# Fitting a minibinder to a Bacteroidales protein

This site mixes exposed aromatic and aliphatic side chains with acidic ones. A binder must cover the greasy parts without stripping water from polar groups that it cannot supply with new partners. The target is a major paralogous domain-containing protein from unclassified Bacteroidales, possibly just one domain of it, and the binder is a 79-residue, three-helix miniprotein.

Target sequence: MKKLHFILVLAVLGLSARTGFAQEAVDLGLSVKWASCNVGASSTFDVGSYFAWGEVEAKESYWWRNYSMSNTPDYSDMDEILLDKQDPSVLTEYCGSDGKTRLDSADDVACQKWGENWRIPTAEEWTELLENCSWAWTQRASEEGDFKVLIGGFKVTSKKNGNSIYLPASGVWMGVAPVEPSKTGQYWTSSLNSDNPVEAWCFSFFPGGSLGWHTGWPRSIETETLFRSHGLPVRPVTD

Starting binder: MSFDELSRLFLERFDARIDRFREEAARNGGRFDPKAYYYTWFLFPLFKALVDAYAQGRPFLGYPADPREVLRRLIALLE

Predicted structure:
Amino acid sequence: MKKLHFILVLAVLGLSARTGFAQEAVDLGLSVKWASCNVGASSTFDVGSYFAWGEVEAKESYWWRNYSMSNTPDYSDMDEILLDKQDPSVLTEYCGSDGKTRLDSADDVACQKWGENWRIPTAEEWTELLENCSWAWTQRASEEGDFKVLIGGFKVTSKKNGNSIYLPASGVWMGVAPVEPSKTGQYWTSSLNSDNPVEAWCFSFFPGGSLGWHTGWPRSIETETLFRSHGLPVRPVTD
Amino acid sequence: MSFDELSRLFLERFDARIDRFREEAARNGGRFDPKAYYYTWFLFPLFKALVDAYAQGRPFLGYPADPREVLRRLIALLE
């Protein structure tokens, strides 16, 4: 009973089933506390799981045609397959006509995996993180199964209290694989792009090639829009 | 063209497109359209999956097409 209750509490709070690792709420002196790891991560350097915007389970590929909020028919044309066409007319939720512009808790993977106190950050909370922290690029070797990989990312240190988090560079999972992992980072916000509902807002750090890394600072750190059917990591926040 | 010749052409066109993004970023204070960049990079894992499917004699993504025709289409998308 006691051990079983503990396991259920961990599963409800979105904690890893692996013993010894749990997410923490890091106080950076900001309006919210930031998680020490991404959803699905086994360490602070691990990108964790990728999710399409509004999905709460990771997938093996990220296409418009397998997006949970899209009624896309099976493609028979190779051009349609290769283009991964985005079509707002087949959206079933957050479609403009339903007036939804921010993820409900049922569609928020941080809330669903980690519990009701956790959520995907807003664009404003990401901007607060950017403006109140120093950002230092780092690279670390990590093992994933039998492989050693070099994982890039930012150590983000609060100017207000010196506490820090680490944001691994995820790239974007498009179709069959992540694109530019360990070199670029993109993280979901909870906001739909109301002007184009096939897109959602993300927080992005983008190096622009080798010149973008010359100071350990990417060329671009800002909120941007990406197609909601692509896979990005989630870094939860809590009040 | 053979599959190998088309593969070299894909890589040449891909590298040229990435170099254009780097040049544009250098001229524009490090800024460029991230969607266009990721769309270009989206084609590279597809090319690798096609090469792997061709080598194994399997259909690309389960789609029964001549792998050279698929590769020609990927090259055309780099325009």

All structures here are predicted, and every binding outcome is computed from them rather than measured. Each step mutates the working design, the best binder so far, and is compared with it. Residues belong to the binder unless marked as the target's.

## Step 1: Y37W+R73N

Problem: What happens with Y37W in helix 2 and R73N in helix 3?

Solution: The variant is predicted to bind far worse and is discarded. Y37 hydrogen-bonds to target E180 and rests on target F206, while R73 forms a salt bridge with target D79. Tryptophan lacks the hydroxyl and asparagine the charge. Either loss could matter, but no reliable complex emerges to show which.

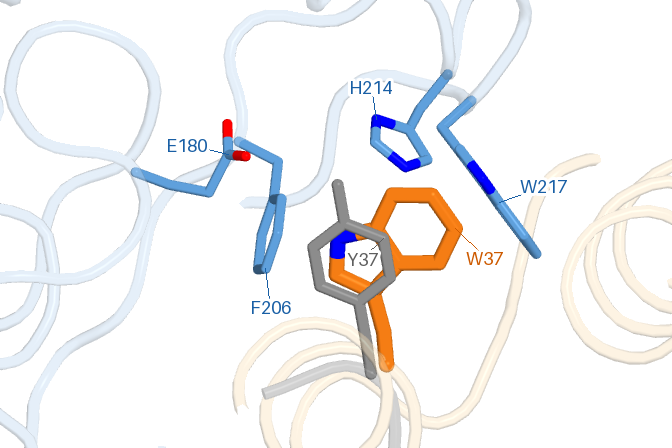
Y37W near target E180, F206 and W217, with the old side chain gray, the new one orange and target residues blue. In every panel, a dashed line is a polar contact in that particular model; the text goes by what most predictions agree on, which may be fewer bonds.

## Step 2: R31K+Y38F

Problem: How does R31K, in the loop before helix 2, fare with Y38F in that helix?

Solution: The pair is predicted to boost binding and enters the working design. F38 gives up the tyrosine's hydrogen bonds to target T184 and Q186, keeps its packing against target V172, M174, Q186 and F206, and adds target V179. This largely greasy pocket may prefer a ring without a hydroxyl. K31 grazes target E222, where arginine had no lasting partner, and may share the credit.

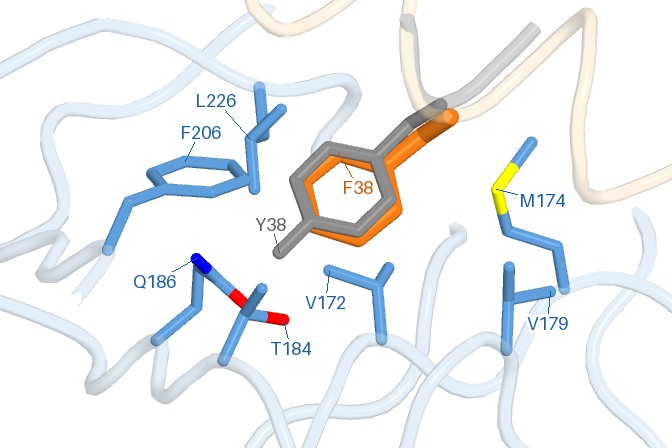
Y38F among target V172, M174, V179, T184, Q186 and F206.

## Step 3: Y37I+Y39F+Y63D

Problem: Can the binder exchange three tyrosines through Y37I and Y39F in helix 2 and Y63D in the following loop?

Solution: Binding is predicted to be much weaker, so all three stay. Y37 touches target E180, F206 and W217, Y39 meets target M174, and Y63 covers target I81. The variant has no dependable pose. Plausibly, isoleucine covers too little and aspartate suits a hydrophobic neighbor poorly.

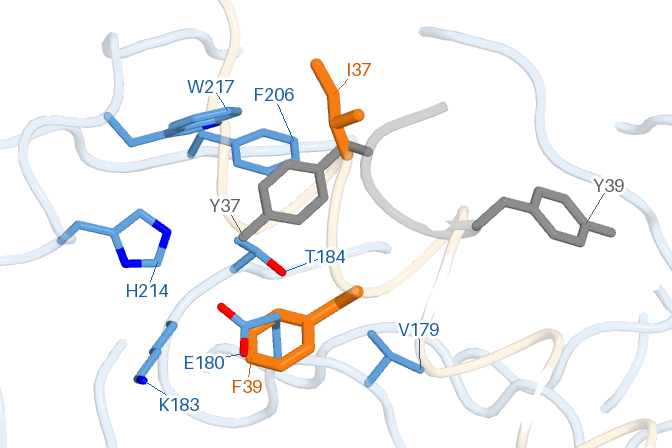
Y37I+Y39F overlaid on the earlier pose, near target E180, F206 and W217.

## Step 4: K31E+L61A

Problem: What do the loop mutations K31E and L61A do?

Solution: They are computed to be strongly unfavorable and are dropped. With the binder's placement now uncertain, the old contacts offer the only clues: E31 would bring negative charge toward target E222, and alanine would lose much of L61's reach to target W63.

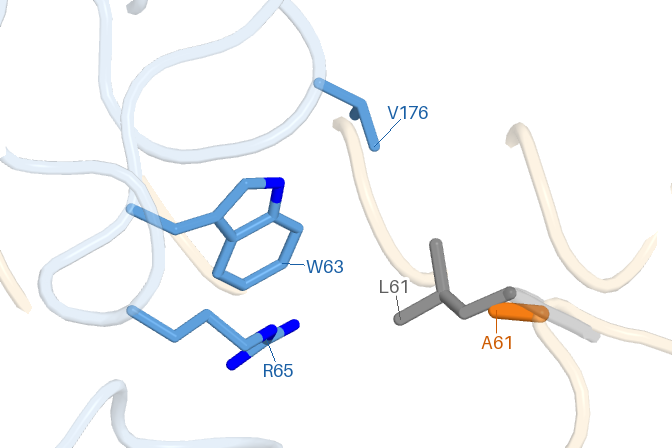
L61A overlaid on the earlier pose, near target W63, R65 and V176.

## Step 5: K35H+W41G

Problem: How does helix 2 respond to K35H+W41G?

Solution: This variant is predicted to bind far more weakly and is set aside. K35 pairs with target E199 and hydrogen-bonds to target T225. W41 lies against target V179 and hydrogen-bonds to target E180. Glycine removes that whole ring and tends to loosen helices, making it a likely culprit, though no convincing pose remains to check.

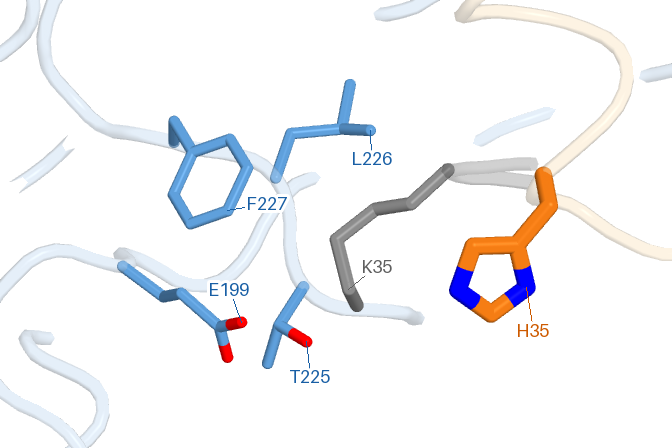
K35H overlaid on the earlier pose, near target E199, T225 and F227.

## Step 6: W41K+R73N

Problem: What if W41K in helix 2 accompanies R73N in helix 3?

Solution: The combination is predicted to diminish binding sharply and is not kept. The model finds no trustworthy arrangement. Lysine could in principle pair with target E180, but offers no broad face to target V179. R73N again forfeits the salt bridge to target D79, so the causes remain entangled.

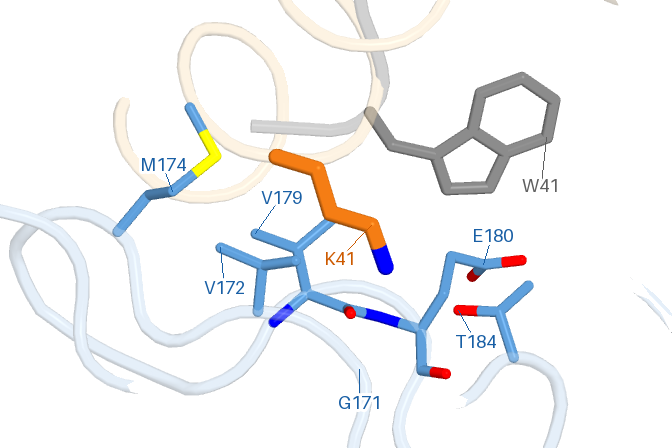
W41K overlaid on the earlier pose, near target M174, V179 and E180.

## Step 7: F21L+V70E

Problem: What comes of F21L in helix 1 with V70E in helix 3?

Solution: Predicted binding is about the same, and the working design stands. Leucine takes over the phenylalanine's contact with target W217, suggesting that a ring is optional here. E70, like valine, only brushes target M78, so its charge probably stays in water.

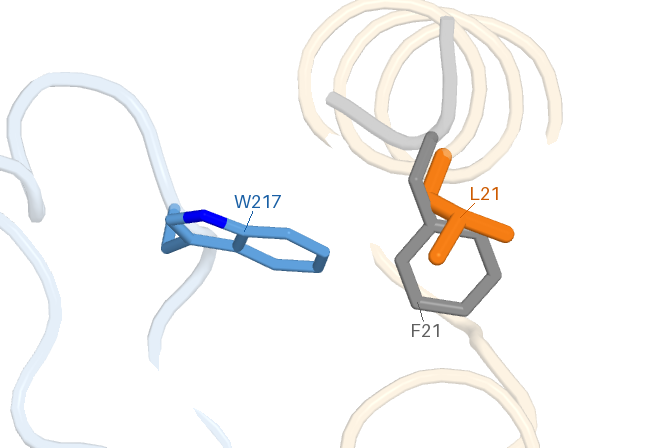
F21L beside target W217.

## Step 8: R22H+R73M

Problem: How does the binder fare with R22H in helix 1 and R73M in helix 3?

Solution: It is predicted to bind much worse, so both arginines remain. No secure pose is found. Histidine may not reproduce R22's packing along target W217, and methionine, though long, cannot form a salt bridge with target D79. Every uncharged replacement for R73 so far accompanies a large loss, but always alongside another mutation.

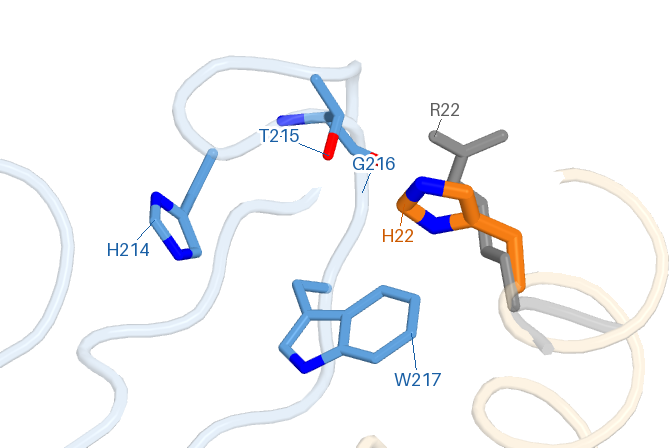
R22H overlaid on the earlier pose, near target H214, T215, G216 and W217.

## Step 9: P34I+K35Q

Problem: What is the effect of P34I+K35Q at the start of helix 2?

Solution: The variant is predicted to bind more tightly and becomes the working design. Proline touches only target E224, whereas isoleucine also reaches target F206 and L226. Q35 trades the lysine's bonds to target E199 and T225 for hydrogen bonds to target H230 and the backbone of target F227. Added hydrophobic burial and new polar partners may repay the lost salt bridge. The binder also shifts, with D15 gaining a hydrogen bond to target W213.

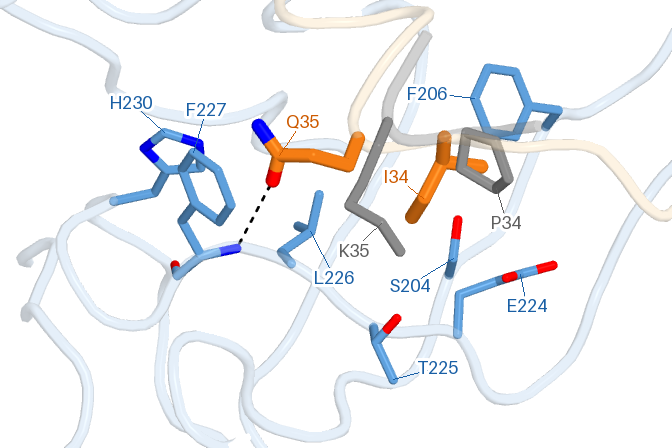
P34I+K35Q near target F206, E224, L226, F227 and H230.

## Step 10: F21L+R22Y+Y37W

Problem: What results from F21L and R22Y in helix 1 plus Y37W in helix 2?

Solution: The trio is computed to be highly unfavorable and is rejected. L21 loses touch with target W217. Y22 lies against target H214 and W217 but lacks the arginine's hydrogen bond to the backbone of target T215. W37 gains packing on target E180 and T184 yet loses the hydrogen bond to that glutamate. Since F21L was tolerated in step 7, suspicion falls on the two new rings, which may fit poorly.

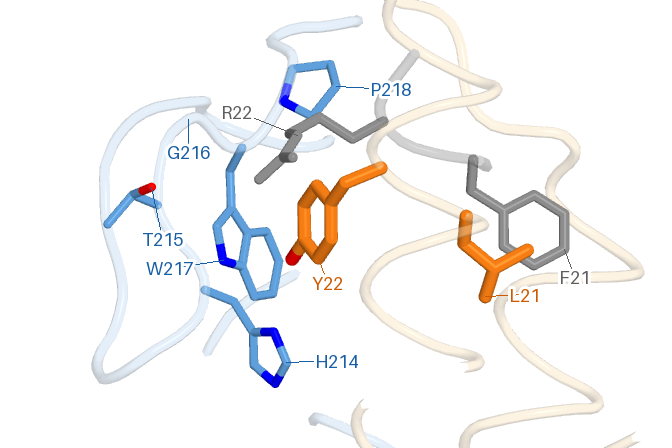
R22Y+F21L near target H214, T215, W217 and P218.

## Step 11: D15Y+F44T

Problem: Is D15Y in helix 1 with F44T in helix 2 an improvement?

Solution: No, it is predicted to bind far worse, and neither mutation is retained. D15 hydrogen-bonds to target W213 and H214, while F44 leans on the same tryptophan. The variant cannot be placed reliably, perhaps because both contacts with that ring are disturbed at once.

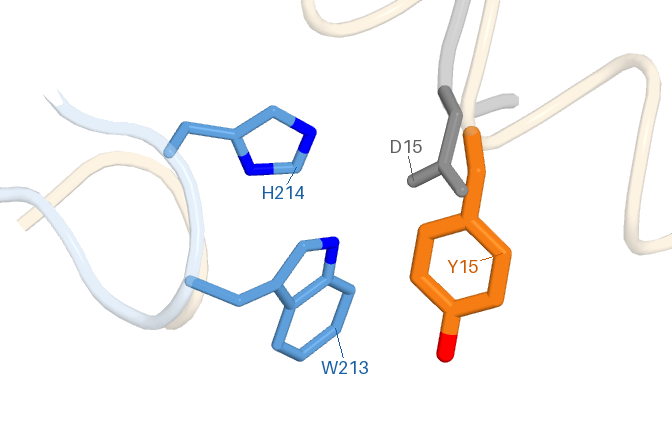
D15Y overlaid on the earlier pose, near target W213 and H214.

## Step 12: F32A+L77F

Problem: What follows from F32A in the first loop and L77F in helix 3?

Solution: A large drop in predicted binding rules this pair out. F32 spans target F206 and W217, and alanine holds neither. F77 meets target L83 instead of the leucine's partner, target L82. The pose moves, and helix 1 loses contacts with target W213 and H214. The vacated aromatic patch is a plausible cause, though L77F may contribute.

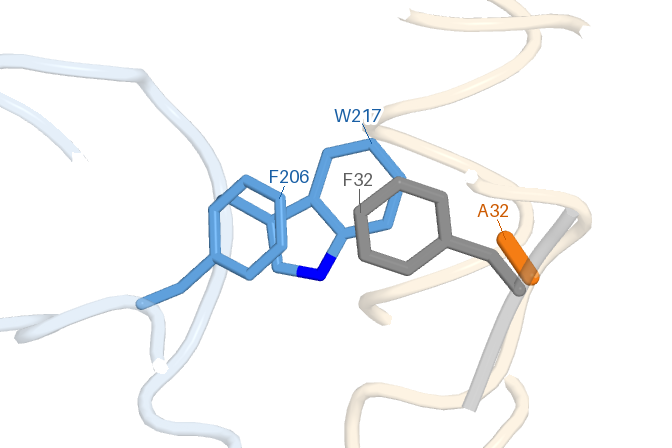
F32A beside target F206 and W217.

## Step 13: A25T+K31R

Problem: How does A25T in helix 1 fare with the loop reversion K31R?

Solution: The pair is computed to be roughly neutral and is not adopted. T25 adds target W217 to the alanine's contact with target P218. R31 loses the lysine's contact with target E222 and salt bridge to target E224. Gains and losses may cancel. The pose shifts and sheds helix 1 contacts lost in step 12 too, so those alone probably do not explain that drop.

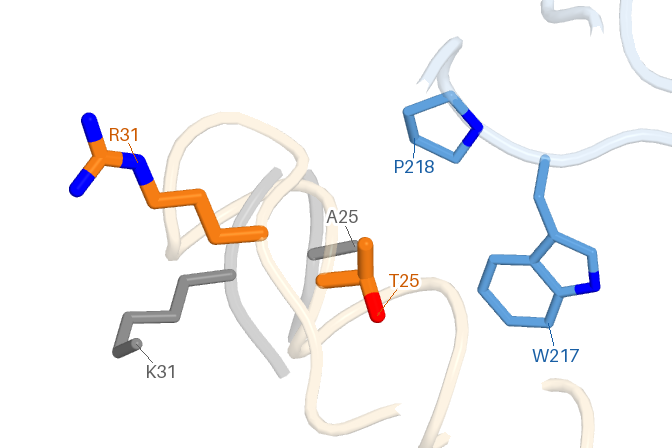
A25T+K31R near target W217 and P218, with the old binder overlaid on the new pose.

## Step 14: L43Y+F44M

Problem: What do the neighboring mutations L43Y+F44M do in helix 2?

Solution: They are predicted to diminish binding greatly and are discarded. L43 only skims target I81, while F44 packs against target W213. Without a credible pose, the cause is uncertain: tyrosine may crowd its surroundings, or methionine, like threonine before it, may be a poor substitute for a flat ring.

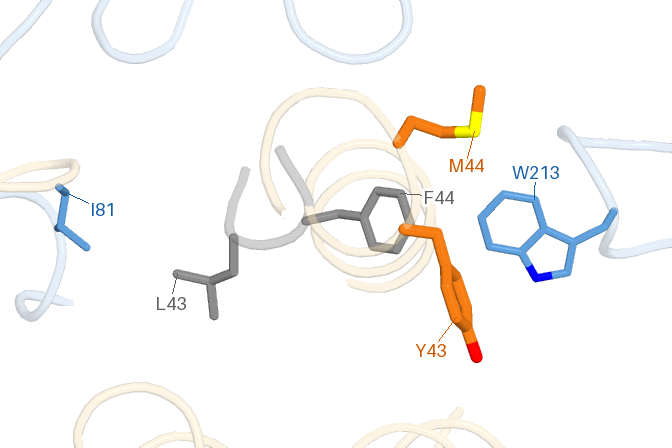
L43Y+F44M overlaid on the earlier pose, near target I81 and W213.

## Step 15: D19E+F21H+P45N

Problem: What happens with D19E and F21H in helix 1 and P45N in helix 2?

Solution: The variant is predicted to bind better, and all three mutations are carried forward. Where proline has no steady partner, N45 hydrogen-bonds to the backbone of target P178. Removing a proline may also regularize the helix. E19 loses a faint contact with target H214, and H21 only grazes target W217. P45N is thus the likeliest contributor, though it is not tested alone.

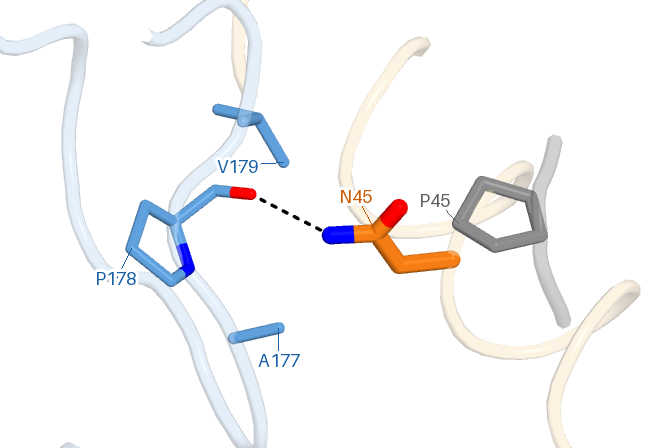
P45N beside target A177, P178 and V179.

## Step 16: I18M+R73K

Problem: How does I18M in helix 1 combine with R73K in helix 3?

Solution: Predicted binding is essentially unchanged, so the working design stays. M18 leaves the isoleucine's partner, target H214, and brushes target W217. K73 preserves both the salt bridge to target D79 and the packing against target L82, suggesting that either positive side chain serves.

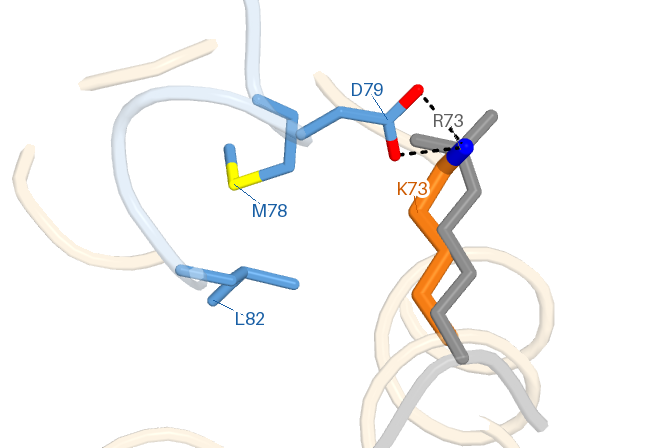
R73K beside target M78, D79 and L82.

## The final design

The best design comes from step 15 and carries D19E+F21H+R31K+P34I+K35Q+Y38F+P45N. Its interface is modelled with confidence, and it is predicted to bind far better than the starting binder.

Final binder: MSFDELSRLFLERFDARIERHREEAARNGGKFDIQAYFYTWFLFNLFKALVDAYAQGRPFLGYPADPREVLRRLIALLE

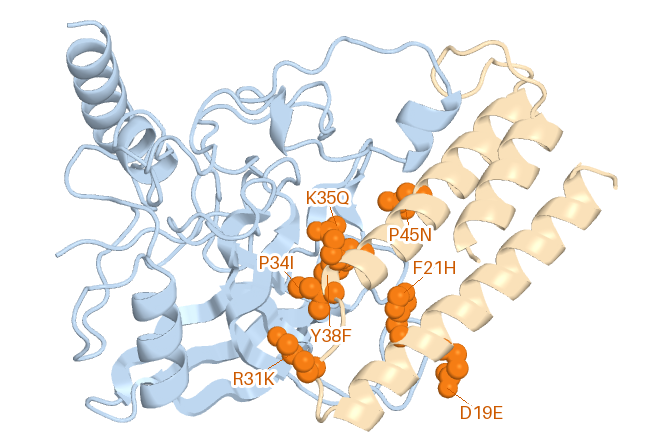
The final complex, with the target pale blue, the binder pale orange and side chains that differ from the start as orange spheres.

## What this target wants

Because the mutations come in groups, single-position preferences are inferences. The predictions favor an aromatic core: F38 against target V172, V179 and F206, F32 and Y37 across target F206 and W217, and W41 and F44 on target W213. Hydrophobic I34 extends this to target L226, while F60, L74 and L77 cover target L82.

Around that core, they favor Q35 and N45 hydrogen-bonding to the target backbone, R22 along target W217, K31 facing target E222 and E224, and arginine or lysine at 73 opposite target D79. Positions 18, 21 and 70 appear more forgiving.

The predictions argue against removing the rings at 32, 41 or 44, replacing Y37 or R22, making position 31 acidic, and taking the positive charge from 73.